Variants of a nanobody against ribosomal protein bS20

The starting design was a 119-residue nanobody that lay across a mostly helical surface of small ribosomal subunit protein bS20 from Nitrospirota, using all three CDR loops and part of its framework. Every structure and outcome described here was computed, not measured.

Target: MPVVHKSTIRRARQSVKRHDRNRATLGALKSLVKKVQAAVAEKKIEDATVSLRQATSALGKAVTKGVMKPNTASRRIARLTLHVNSLSASRS

Starting design: EVQLVESGGGLVQPGGSLTLSCAASGFISDIIMEAWYRQAPGKKRELVAGIINGDILTYMDSVKGRFTISRDNAKNSVYLQMNSLRAEDTAVYYCATVWISTGRVHEVWGQGTLVTVSS

Predicted structure:
Amino acid sequence: MPVVHKSTIRRARQSVKRHDRNRATLGALKSLVKKVQAAVAEKKIEDATVSLRQATSALGKAVTKGVMKPNTASRRIARLTLHVNSLSASRS
Amino acid sequence: EVQLVESGGGLVQPGGSLTLSCAASGFISDIIMEAWYRQAPGKKRELVAGIINGDILTYMDSVKGRFTISRDNAKNSVYLQMNSLRAEDTAVYYCATVWISTGRVHEVWGQGTLVTVSS
């Protein structure tokens, strides 16, 4: 009777869990990025700032979970920062 | 007011190493990103490495395994260790820090430090 390897079973279960978490993580991220963009469009600097902090946290988590490449996350944060900072320039 | 001052640039041969440093002149709380950028003559500025939320390290593909970004909280400084340097790494390197304070997003850049990799 062949021996079933625990590492094979564990890796299969981890792959399914990782796929489900990846989809949820990307969905939450998409929603947060839309919140930043909406707050910028409405010129609500405080809301845009709060949403930027939330989006940055979500981008960092996406990298930690292997859902997003680190350089992609950094570029996304830089672009969102530019959008939010456009409100500060217009309010000066 | 926060200022960033880069140092550590210079002339080095291919395969050599340099350590860039970026010292901040003031207290910064709630940092969301610290980054090194570079700009070669006639090219657009590109993101080289970054620290997201103070703990997640990021690198452009061409520098992975060769460059290491780190932070020394006691010295209020960010470093870029550059090993196995290549001619294509020649550029002016800039550090930038983004943080949130009093409901605003702040972004500050250093003046730049030149790195030349040449035989």

Numbering runs sequentially along each chain, not by an antibody scheme. In CDR1, binder D30 formed a salt bridge with target R53. CDR2 rested on the target between G60 and I77, while CDR3 reached target T49, L52, R53, T81 and V84. Each design was made from, and compared with, the best so far, called the current lead.

The first design swapped T to F at position 58 and R to D at position 104. Binder T58 had rested on target P70 and hydrogen-bonded to S74, while R104 had only grazed target I45, T49 and S88. Together, the swaps were a predicted setback for binding. No reliable pose emerged, and neither swap could be blamed alone.

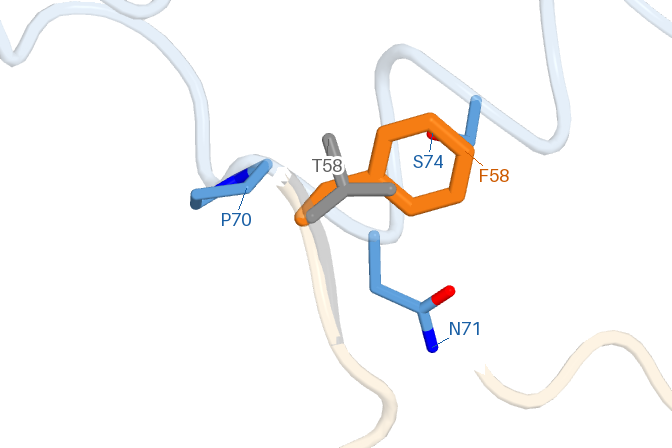
T to F at position 58, overlaid on the earlier pose, with the old side chain gray, the new one orange, and target P70, N71 and S74 blue. Only one of the repeated predictions is pictured each time, with dashes for its possible hydrogen bonds; the text goes by what most predictions agree on, which may be fewer bonds.

Next came T to Y at position 58, replacing the same contact with target P70 and S74. This sharply lowered predicted affinity. The binder could not be placed with confidence, but an aromatic ring may have been too bulky for the space threonine occupied.

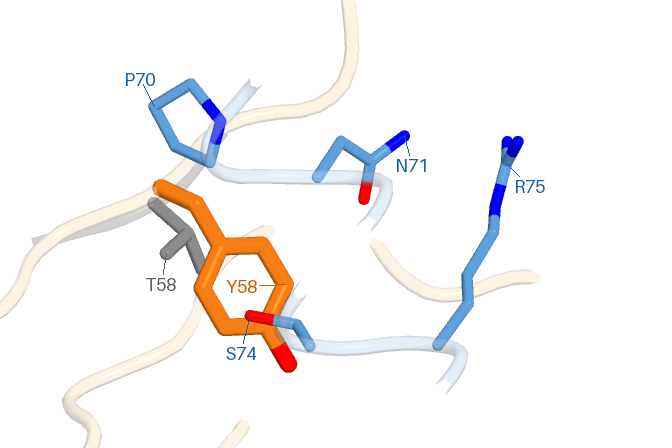
T to Y at position 58, overlaid on the earlier pose beside target P70, N71, S74 and R75.

Another design combined L to W at position 57 with I to E at position 100. Binder L57 had brushed target P70, and I100 had packed against target T49 and R53. Relative to the current lead, the pair was expected to bind far worse. There was no dependable pose, though losing the isoleucine's nonpolar packing was one plausible cause.

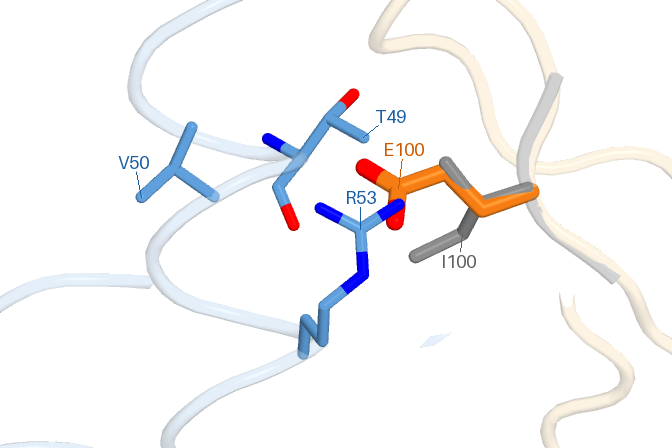
I to E at position 100, overlaid on the earlier pose beside target T49, V50 and R53.

The swap of L to Y at position 57 changed only the residue that brushed target P70. In the prediction, it seemed to hurt binding. The pose was uncertain, and so faint an original contact did not explain the loss.

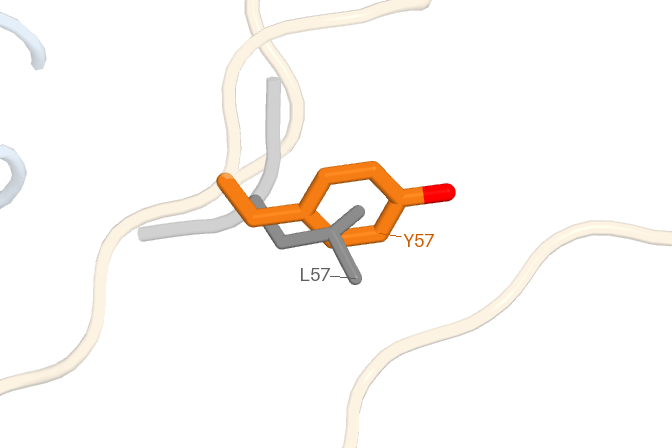
L to Y at position 57, overlaid on the earlier pose, with no target residue close enough to draw.

The swap of I to D at position 100 replaced the side chain lying against target T49 and R53. It was a large setback for modelled binding and left no trustworthy pose. An acid near arginine can look attractive, but both acidic variants suggested that nonpolar packing mattered more here.

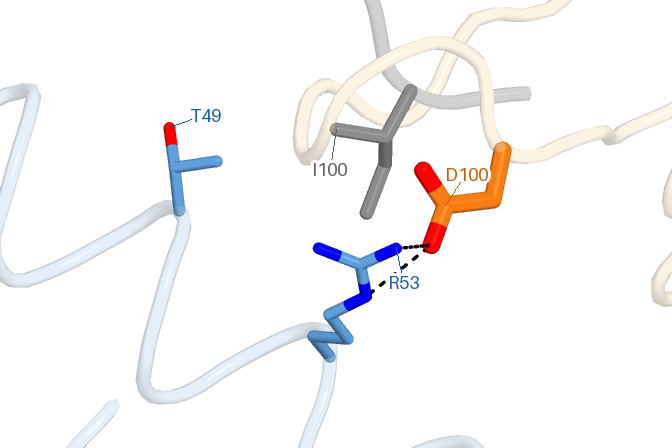
I to D at position 100, with target T49 and R53.

The next design paired I to L at position 32 with I to H at position 56. Binder I32 had touched target L52, and I56 had lain on target G60 and V63. The pair greatly raised predicted affinity and became the current lead. L32 now met target L52, R53 and T56, while H56 lay on target G60 and K61 and hydrogen-bonded to T64. Contacts shifted elsewhere too, with binder L47 moving from target S74 to N71 and binder N53 reaching target S57. The gain may have reflected better overall seating, with neither swap's share isolated.

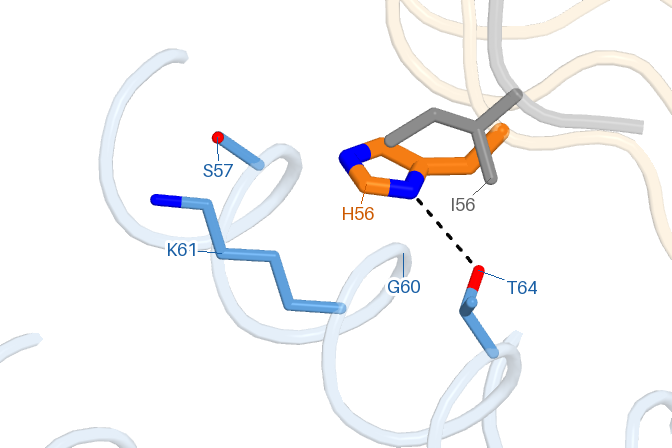
I to H at position 56, with the old binder overlaid on the new pose beside target S57, G60, K61 and T64.

Then came I to N at position 52 with H to S at position 56. Binder I52 had been packing against target T56 and G60, and H56 against G60 and K61, with its bond to T64. This design was predicted to bind far worse than the current lead. No clear pose remained, perhaps because both swaps removed cover from the helix around target G60.

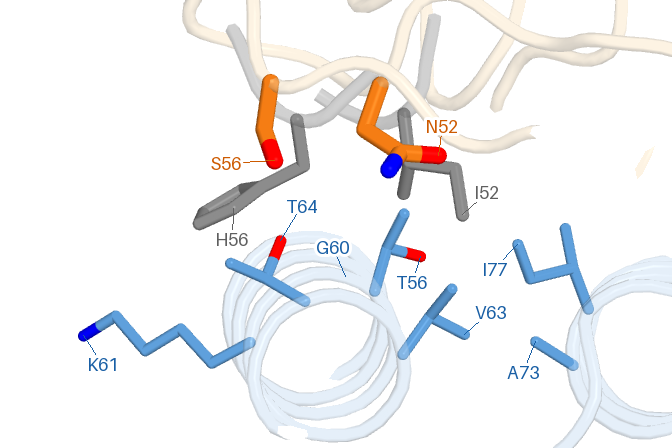
I to N at position 52 and H to S at position 56, overlaid on the earlier pose near target T56, G60, K61 and T64.

A further design swapped H to F at position 56, replacing the partner of target G60, K61 and T64, and V to L at position 98, where valine had grazed target T81. The pair seemed to help computed binding, and both were carried forward. F56 lacked the hydrogen bond but spread over target S57, G60 and K61, while L98 only skimmed target I77. Glycine leaves a flat patch on a helix that may have suited the phenyl ring, although the swaps were not separated.

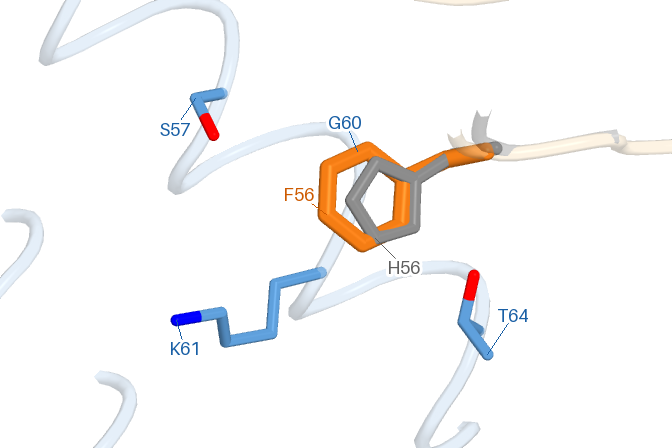
H to F at position 56, with target S57, G60, K61 and T64.

The swap of I to N at position 52 returned, alongside R to L at position 104. Binder I52 had covered target T56 and G60, and R104 had leaned on target S88. The combination was a major predicted setback, without a reliable pose. Both designs containing N52 thus fared badly, suggesting a need for a nonpolar side chain there, though neither tested it alone.

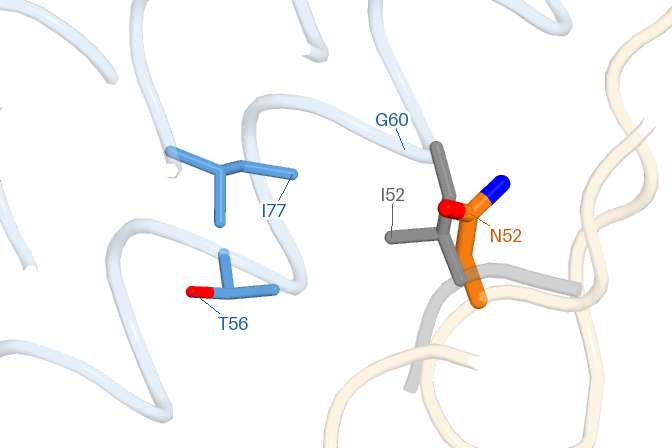
I to N at position 52, overlaid on the earlier pose beside target T56, G60 and I77.

Next was T to I at position 58, where threonine by now only skimmed target V63 and P70. Introducing it raised predicted affinity, making this design the current lead. I58 packed against target V63, and binder F56 gained contact with target T64. A compact, branched hydrophobic residue probably fitted where aromatic rings, tried in the starting design, had not.

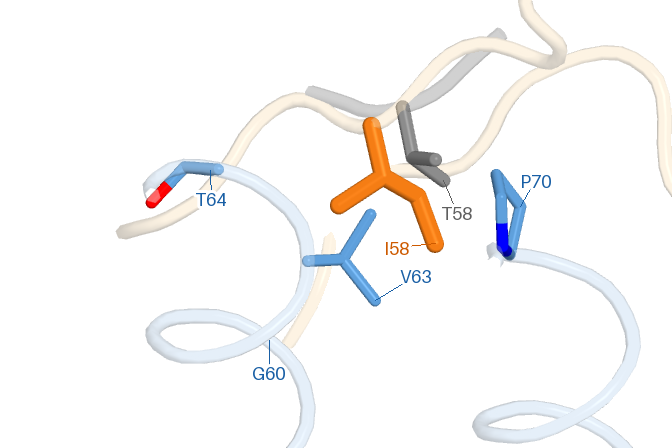
T to I at position 58, with target G60, V63, T64 and P70.

In CDR3, G to Q at position 103 was combined with V to R at position 105. Binder G103 had grazed target I45 and T49, while V105 had rested on target T81 and hydrogen-bonded through its backbone to N85. Against the current lead, the design was expected to bind far worse. Its placement was uncertain, but either larger side chain could have crowded the loop away from the target.

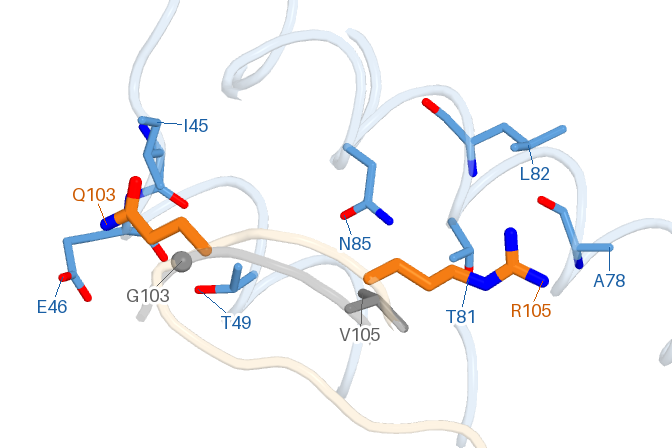
G to Q at position 103 and V to R at position 105, overlaid on the earlier pose near target I45, T49, T81 and N85.

Another design joined L to Y at position 32 with R to L at position 104. Binder L32 had contacted target L52, R53 and T56, and R104 had contacted target S88. The pair appeared to hurt modelled binding badly. Both new residues kept those contacts, and Y32 added a hydrogen bond to target T81, but binder V105 lost its hold on target T81 and N85. The tyrosine may have won its bond by displacing CDR3.

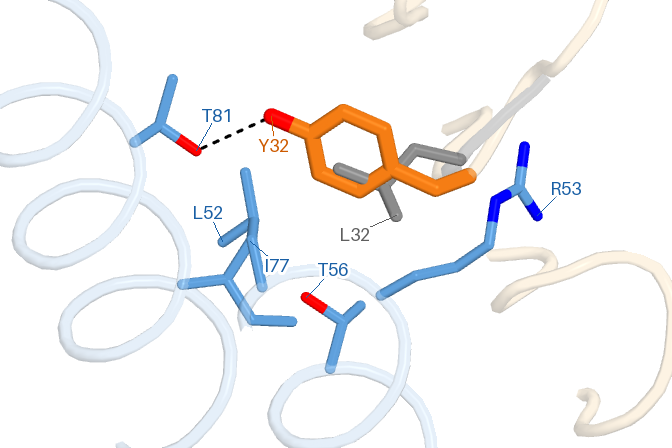
L to Y at position 32, with target L52, R53, T56, I77 and T81.

The following design swapped Y to L at position 59, which had brushed target P70, and V to N at position 105, which had held target T81 and N85. This was a large setback for predicted binding. L59 still brushed P70, but N105 scarcely reached N85, and binder R104 came off target S88. Loosening of this part of CDR3 seemed the likelier cause.

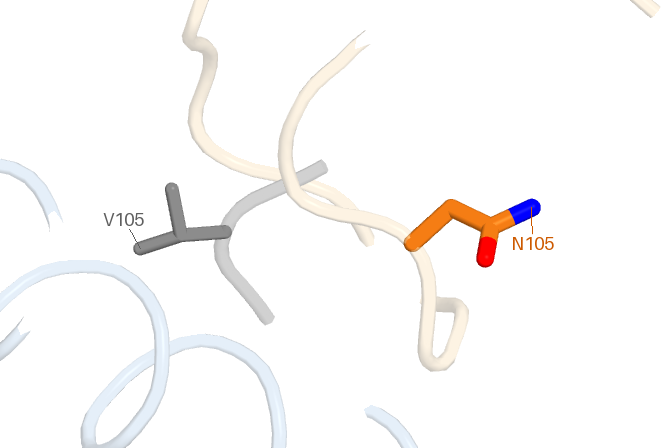
V to N at position 105, with the old binder overlaid on the new pose and no target residue close enough to draw.

The swap of F to N at position 56 replaced the ring covering target S57, G60, K61 and T64. It kept predicted affinity about the same, and the current lead retained F56. N56 hydrogen-bonded to target T64 and the backbone of G60, so polar bonds apparently made up for lost packing.

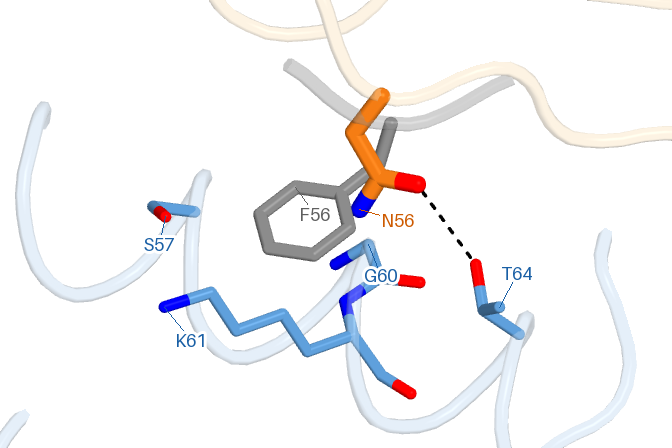
F to N at position 56, with target S57, G60, K61 and T64.

Then N to D at position 53 accompanied I to V at position 58. Binder N53 had hydrogen-bonded to target R53 and S57, and I58 had touched target V63. The design was predicted to bind about as well as the current lead and was not carried forward. D53 formed a salt bridge with target R53 and kept the S57 bond, while V58 still met V63. Both swaps may have been tolerated, or their effects may have cancelled.

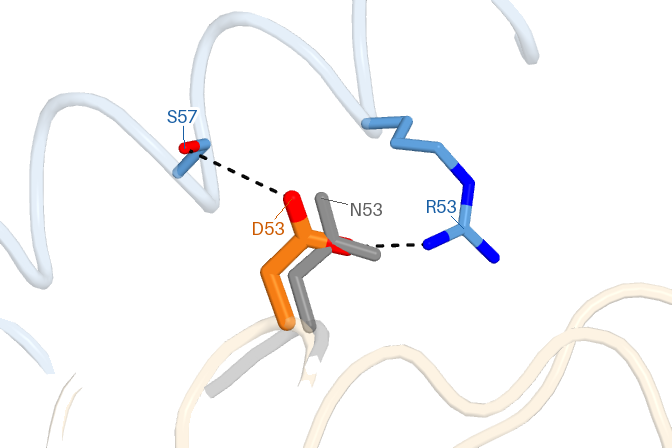
N to D at binder position 53, with target R53 and S57.

The swap of L to P at position 57 came with W to Y at position 99. Binder L57 had grazed target T64, and W99 had made no steady contact. The pair seemed to hurt computed binding. Contacts at both positions were unchanged, but backbone hydrogen bonds were lost from binder D30 and I31 to target R53, and from binder L47 to target N71. An indirect change in loop shape was a possible cause.

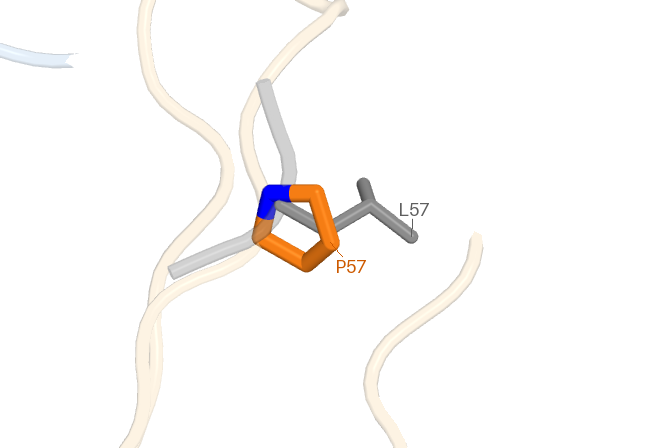
L to P at position 57, with no target residue close enough to draw.

The best design overall carried I to L at position 32, I to F at position 56, T to I at position 58 and V to L at position 98. It was predicted to bind far better than the start, with a confidently modelled interface.

Final design: EVQLVESGGGLVQPGGSLTLSCAASGFISDILMEAWYRQAPGKKRELVAGIINGDFLIYMDSVKGRFTISRDNAKNSVYLQMNSLRAEDTAVYYCATLWISTGRVHEVWGQGTLVTVSS

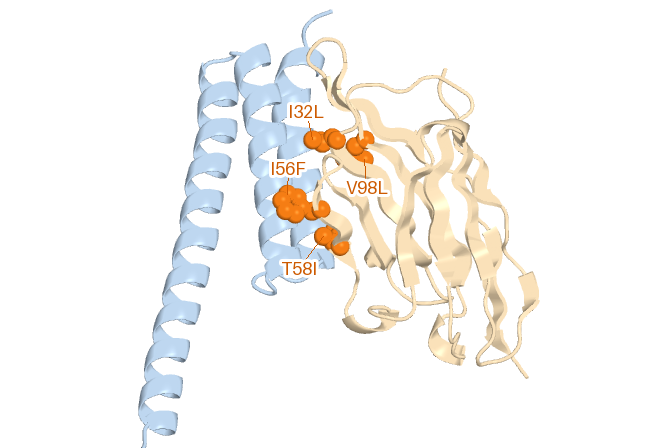
The final complex, with the target pale blue, the binder pale orange, and side chains that differ from the start as orange spheres.

For this target, the predictions favored aliphatic side chains against the helices: binder L32 on target L52, R53 and T56, I52 on target T56 and G60, I58 (or perhaps valine) on target V63, I100 on target T49, and V105 on target T81, with its backbone bonded to N85. Binder position 56 could offer either a ring over target G60 or an asparagine making hydrogen bonds. Target R53 was served by polar contacts from binder D30, N53 and the backbone of I31, while framework Y37 and L47 held the patch around target N71 and S74.

The predictions disfavored tyrosine at binder positions 57 and 58 and an acid at 100. Less directly, since these came in pairs, they argued against tyrosine at 32 and polar or charged replacements at 52 and 105. They favored keeping the loops seated together over adding one hydrogen bond at the cost of a neighbor's contacts.